The binder covers a patch of a nuclear transport factor 2 family protein from Actinomycetota, where β-strands and adjoining loops lie beside a helical stretch. The surface mixes hydrophobic side chains with charges of both signs. Every structure and binding outcome here comes from computational prediction, not from measurement.

The target sequence: MSLENVDLVKQVLDAYSRRDIEALRALHHADIELDWSASRGSLAAVYRGFEDCLRFYREYYETFESTVVVADCFIDTDDSVVVPNVAYQRGRDGIEVSARSTLVYTVHGGRVARVCLYQNEAAALKAVGLKE

The starting binder, a nanobody: QVQLVESGGGLVQPGGSLRLSCAASGFTFSERLMSWVRQAPGEGFEWVSSITPEGFRSDGDSAKGRFTTSRDDAKNTLYLQMSNLQPEDTGVYYCATTEGVYVRVEFDSWGQGTQVTVSS

The predicted pose of the binder on its target:
């Protein structure tokens, strides 16, 4: 039972919604890889190291008045947590947008080592060795 | 102690409308994601809709275009306006929430439910 990994990922999402950068730093490996390459937005890239990921988080916070992630569920695997979700953003002009994706968090030693965005849940589940 | 009390259910004809309410107490309502969940007879729970403190609404497939979730933080009350009801909408409707992260299908607190029956 990997409740510790799910709890860690919940803490990451909570810290993200509170814009708590120091909490985010404590929850991630310094060498974290954030793979946003499947994103259809302007931030599509692979970010390496927490300071590079911080640039990603700050861009979101500078761009949007409100940013939240609403998880469908948390699917626990051996070293990963799969999170189908909808991300909601409200621009400073009041226009709201949303995007469905599935995030895969890889956990090592009680910290997030990798986050990868997938456009659909089936692709994410296949990537962690679960059925489509 | 968290308490969630649903009301407003009843018997309606197909195509009819109902407005459900959920009175909340024992927690800071304005800081919680609130959800509606339903259970048809003999079936599992189905997520209906959610609304965040920031006002973002998300709807399940069965609710899109027909149901509107809203919240009144001053009255600690969650609402579900249902229209164009069909027999498939029959079930017990629950108000639900959890502490912390926004999750639409993992709830630690539930109401007792209110019965909605759509029958000709």
């Amino acid at each position: 039972m990997s409740l510790e990994n799910v709890d860690l990922v919940k803490q990451v999402l909570d810290a993200y919604s509170r814009r708590d950068i120091e909490a985010l730093r404590a929850l991630h490996h310094a060498d974290i890889e954030l793979d946003w390459s499947a994103s259809r937005g302007s931030l599509a890239a692979v970010y390496r190291g927490f300071e590079d990921c911080l640039r990603f988080y700050r861009e979101y916070y500078e761009t949007f008045e409100s940013t939240v992630v609403v998880a469908d569920c948390f699917i626990d695997t051996d070293d990963s947590v799969v999170v189908p979700n909808v991300a909601y953003q409200r621009g400073r002009d009041g226009i709201e947008v949303s995007a469905r994706s599935t995030l895969v968090y890889t956990v090592h030693g009680g910290r997030v080592a990798r986050v990868c965005l997938y456009q659909n849940e089936a692709a994410a589940l296949k990537a962690v060795g679960l059925k489509e | 102690q968290v308490q969630l009390v649903e009301s407003g259910g009843g018997l309606v004809q197909p195509g009819g409308s109902l407005r459900l309410s959920c009175a909340a107490s024992g927690f800071t309502f304005s800081e919680r994601l609130m959800s509606w969940v339903r259970q048809a007879p003999g079936e599992g729970f189905e997520w209906v809709s959610s609304i965040t403190p920031e006002g973002f609404r998300s709807d399940g497939d069965s609710a899109k275009g027909r149901f509107t979730t809203s919240r009144d933080d001053a009255k600690n009350t969650l609402y579900l306006q249902m229209s164009n009801l069909q027999p498939e909408d029959t079930g017990v409707y629950y108000c639900a929430t959890t502490e912390g992260v926004y999750v639409r299908v993992e709830f630690d607190s539930w109401g007792q439910g209110t019965q909605v029956t759509v029958s000709s």

Numbering runs sequentially along each chain, without an antibody scheme. Each trial is compared with the reference, the best design so far.

## Trial 1: Phe56Leu

The binder's Phe56, in CDR2, nestles against target Ser66, Val68, Tyr88, Gln89, Arg90 and Glu96. With leucine there, the predicted binding verdict is much worse. No reliable pose emerges. Leucine is hydrophobic too, but probably cannot cover this patch as a flat ring does.

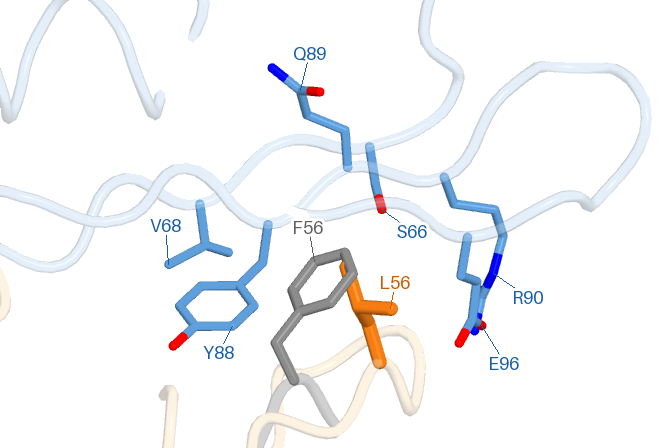
Phe56Leu, with the old side chain gray, the new one orange, and target residues including Val68, Tyr88 and Arg90 blue. Only one of the repeated predictions is pictured each time, with dashes for its possible hydrogen bonds; the text counts only contacts that most of the models share.

## Trial 2: Phe56Pro

Proline replaces the same ring, which spans the target from Val68 to Arg90. For Phe56Pro, the predicted verdict is strongly unfavorable. The placement is uncertain; proline has little reach and also restricts the backbone, and either could hurt.

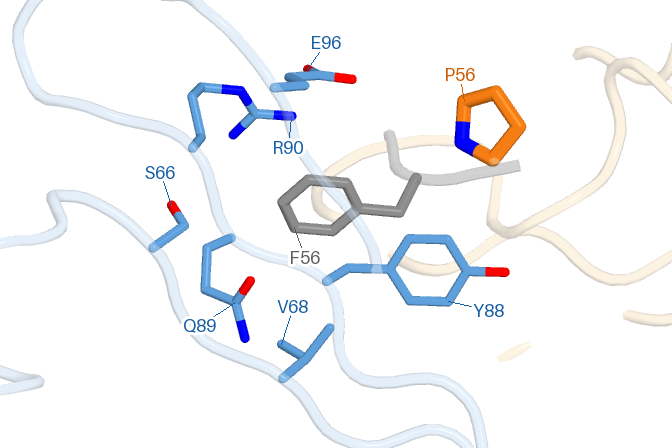
Phe56Pro laid onto the reference pose, near target Val68, Tyr88 and Arg90.

## Trial 3: Phe56Val

Valine now takes the ring's place beside target Tyr88. Predicted binding by this variant trails the reference by far. Again the model finds no dependable pose, suggesting that a short, branched side chain leaves too much uncovered.

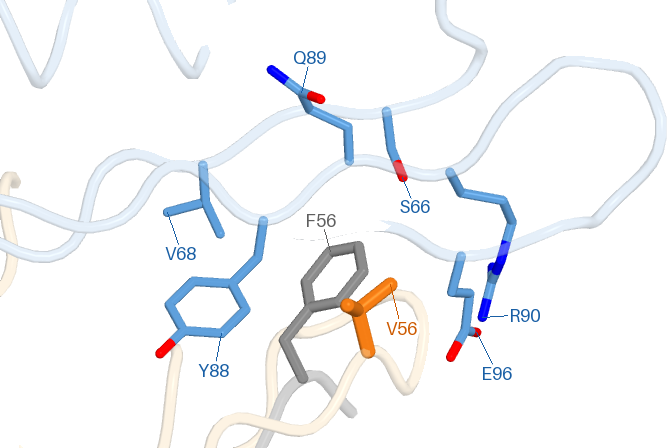
Phe56Val beside target Val68, Tyr88 and Arg90.

## Trial 4: Val101Lys

In CDR3, the binder's Val101 rests on target Lys10, Leu13 and Phe74. With lysine, modelled binding holds about steady. Lys101 forms a salt bridge with target Asp14 in place of that packing, and binder Val105 leaves target Cys73. The gain and losses may cancel. The reference keeps valine.

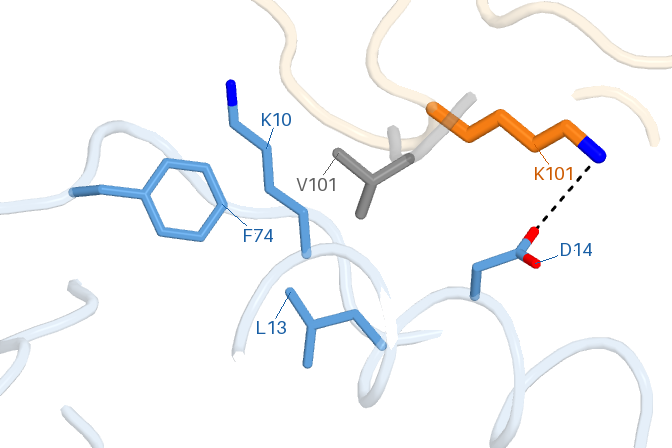
Val101Lys among target Lys10, Leu13, Asp14 and Phe74.

## Trial 5: Arg104Lys

The binder's Arg104 makes a backbone-to-backbone hydrogen bond with target Ala71, packs and forms a salt bridge with Asp72, and sits near the target's like-charged Arg100. The computed verdict on Arg104Lys is unfavorable. No pose is trustworthy enough to show why. Lysine keeps the charge, so arginine's reach or broad guanidinium group may matter.

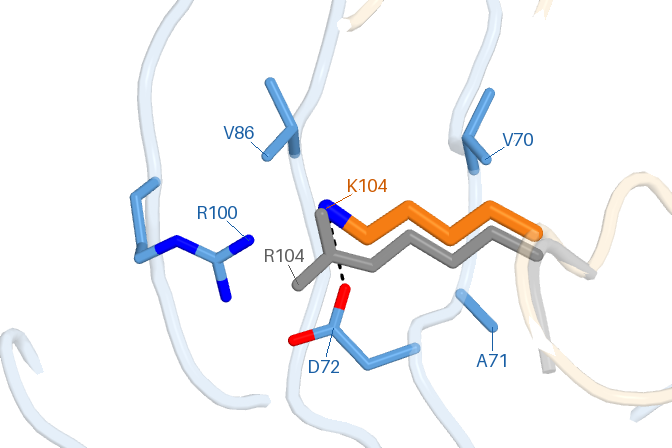
Arg104Lys near target Ala71, Asp72 and Arg100.

## Trial 6: Phe56Gly

Glycine removes the binder side chain that lies against target Val68, Tyr88 and their neighbors. Expected binding falls far behind the reference. The complex has no convincing pose, plausibly because the packing is gone and the loop is more flexible.

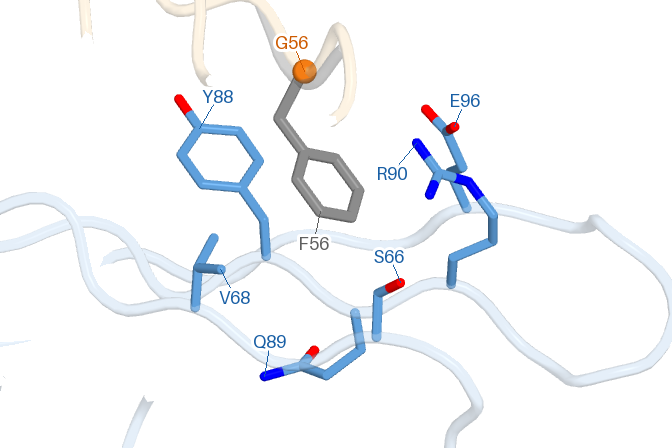
Phe56Gly laid onto the reference pose, facing target Val68, Tyr88 and Arg90.

## Trial 7: Val103Thr

The binder's Val103 leans on target Phe74. With threonine, predicted binding improves. Thr103 hydrogen-bonds to the backbone of target Ala71. Threonine has nearly valine's shape but carries a hydroxyl, which likely suits this exposed backbone. The change is carried forward.

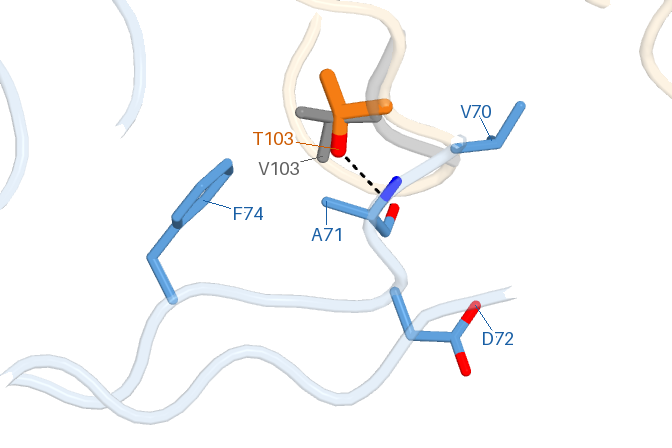
Val103Thr beside target Ala71 and Phe74.

## Trial 8: Thr98Arg

The binder's Thr98, in CDR3, has no consistent contact with the target. Looking at Thr98Arg, the modelled verdict is favorable. Arg98 lands near target Lys10, a like charge, while binder Arg104 is no longer close to target Arg100. One possible repulsion replaces another, so the contacts do not explain the gain. Arg98 joins the reference.

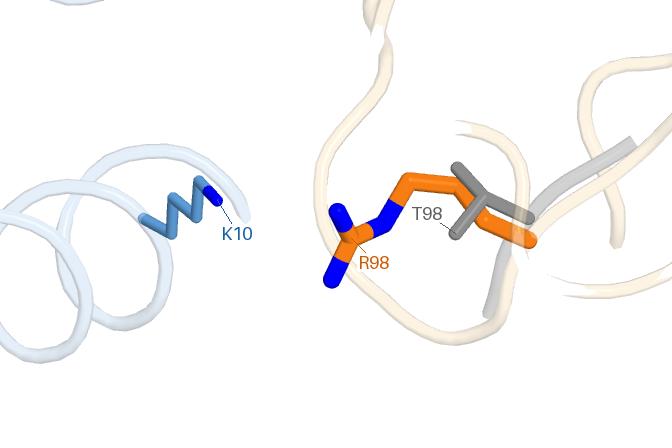
Thr98Arg near target Lys10.

## Trial 9: Ser58Phe

In the reference, binder Ser58 only grazes target Tyr88. Predicted binding with phenylalanine resembles that of the reference. The ring packs on target Val70 and Tyr88, but binder Leu33 loses Val70, and binder Arg104 loses its Ala71 hydrogen bond and its packing on Asp72. The added bulk seems to trade old contacts for new, and serine stays.

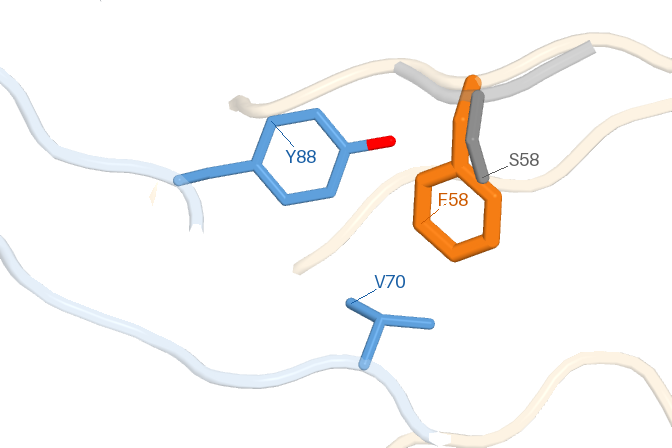
Ser58Phe beside target Val70 and Tyr88.

## Trial 10: Phe56Leu on the updated reference

Leucine is tried with Thr103 and Arg98 present, where binder Phe56 still covers its original patch. The computed verdict is much worse. This time there is a pose to read: Leu56 keeps target Tyr88, Gln89, Arg90 and Glu96 but misses Ser66 and Val68. Binder Thr52 picks up Val68 and Ser58 picks up Tyr88, while binder Glu54 and Leu33 lose Val68 and Val70, respectively. Leucine appears too small to bridge the whole patch.

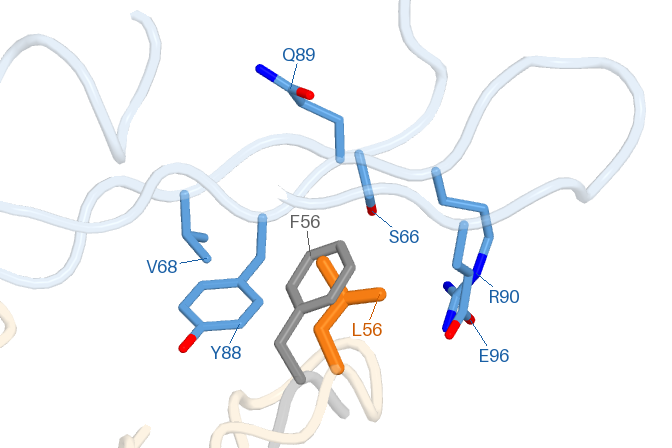
Phe56Leu with target Ser66, Val68, Tyr88 and Arg90.

## Trial 11: Gly55Gln/Val105Tyr

The binder's Gly55 brushes target Arg90, and its Val105 now rests on target Asp72. For the pair, the predicted verdict is favorable. Gln55 only skims Arg90 and Glu96, and Tyr105 still packs on Asp72.

Elsewhere, binder Glu31 and Gly100 gain backbone hydrogen bonds to target Arg18. Binder Val101 loses Phe74, Thr103 loses its Ala71 bond, and Arg104 gives up packing on Asp72 and nears target Arg100 again. A shift toward Arg18 may explain the gain, though neither change can be credited alone. Both are kept.

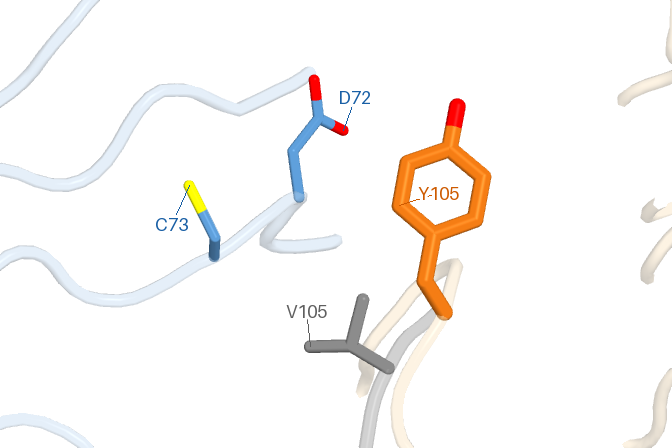
Val105Tyr beside target Asp72 and Cys73.

## Trial 12: Tyr102Phe/Arg104Lys

The binder's Tyr102 packs on target Val68 and Val70 and pairs its backbone with Ala71. Binder Arg104 touches Val70, bonds to Ala71 and forms its salt bridge with Asp72. Predicted binding by the double variant trails the reference badly.

Both new residues preserve those contacts, and binder Ser58 gains a hydrogen bond to target Tyr88, yet the bonds to target Arg18 vanish. Lysine was unfavorable alone on the starting design, so the missing tyrosine hydroxyl cannot be singled out.

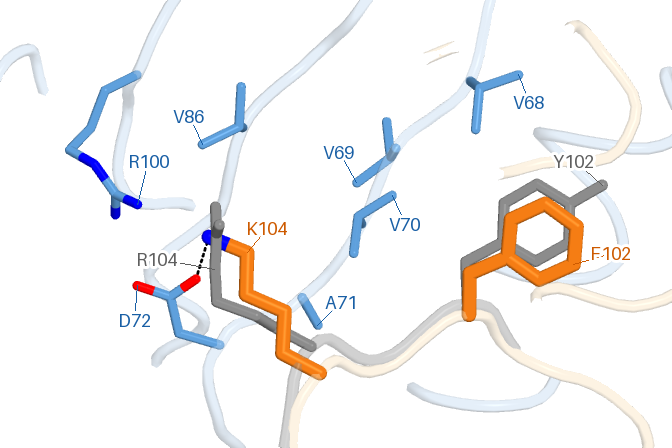
Tyr102Phe/Arg104Lys along target Val68, Val70, Ala71 and Asp72.

## Trial 13: Thr103Arg

The binder's Thr103 now lies against target Phe74. With arginine, modelled binding worsens sharply. Arg103 still touches Phe74 but approaches target Lys10, which binder Arg98 leaves, and the Arg18 bonds are lost. A long, positive side chain probably crowds this spot; repulsion alone is a doubtful explanation, since Arg98 was tolerated near Lys10.

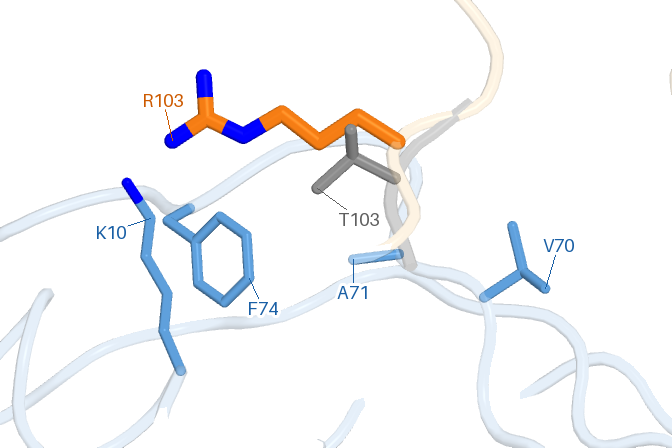
Thr103Arg near target Lys10 and Phe74.

## Trial 14: Tyr102Leu

Leucine replaces the binder ring that covers target Val68 and Val70. The computed verdict is strongly unfavorable. Leu102 keeps Val70 and the Ala71 backbone bond but no longer reaches Val68, and the bonds to target Arg18 disappear. Tyrosine's full length may help seat the loop.

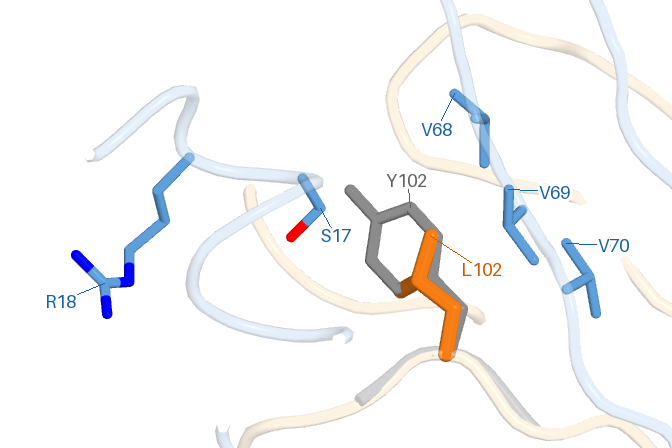
Tyr102Leu near target Arg18, Val68 and Val70.

## Trial 15: Phe56Trp/Tyr102Leu

Both binder rings that touch target Val68 change together. Expected binding lags far behind the reference, and no credible pose results. Tyr102Leu was already very costly alone, so this says little about tryptophan at position 56.

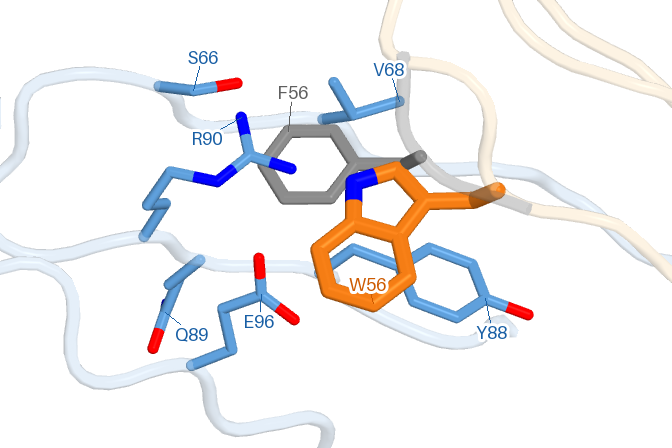
Phe56Trp among target Val68, Tyr88 and Arg90.

## The overall best design

The best design comes from trial 11 and carries Gly55Gln/Thr98Arg/Val103Thr/Val105Tyr. It is predicted to bind far better than the start, with a confidently modelled interface.

Its sequence: QVQLVESGGGLVQPGGSLRLSCAASGFTFSERLMSWVRQAPGEGFEWVSSITPEQFRSDGDSAKGRFTTSRDDAKNTLYLQMSNLQPEDTGVYYCATREGVYTRYEFDSWGQGTQVTVSS

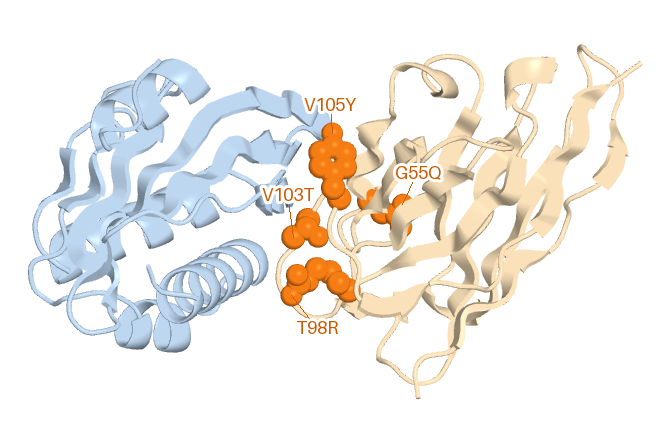
The final complex, with the target pale blue, the binder pale orange and the changed side chains as orange spheres.

## What this target wants from a binder

The predictions favor phenylalanine at binder position 56, spanning the patch around target Val68, Tyr88 and Arg90, and tyrosine at 102, covering Val68 and Val70. Binder Leu33 and Glu54 add packing alongside. In CDR3, they favor backbone bonds from positions 102 and 104 to target Ala71, arginine at 104 facing Asp72, and a small, polar threonine at 103.

The best design also keeps the salt bridge from binder Glu106 to target Lys10 and gains backbone bonds to target Arg18. Its Arg98 and its Gln55/Tyr105 pair are favored for less certain reasons.

The predictions argue against smaller side chains at binder position 56, leucine at 102, arginine at 103 and lysine at 104. Positions 58 and 101 tolerate the changes tried, but new contacts there come at the expense of old ones and bring no predicted gain.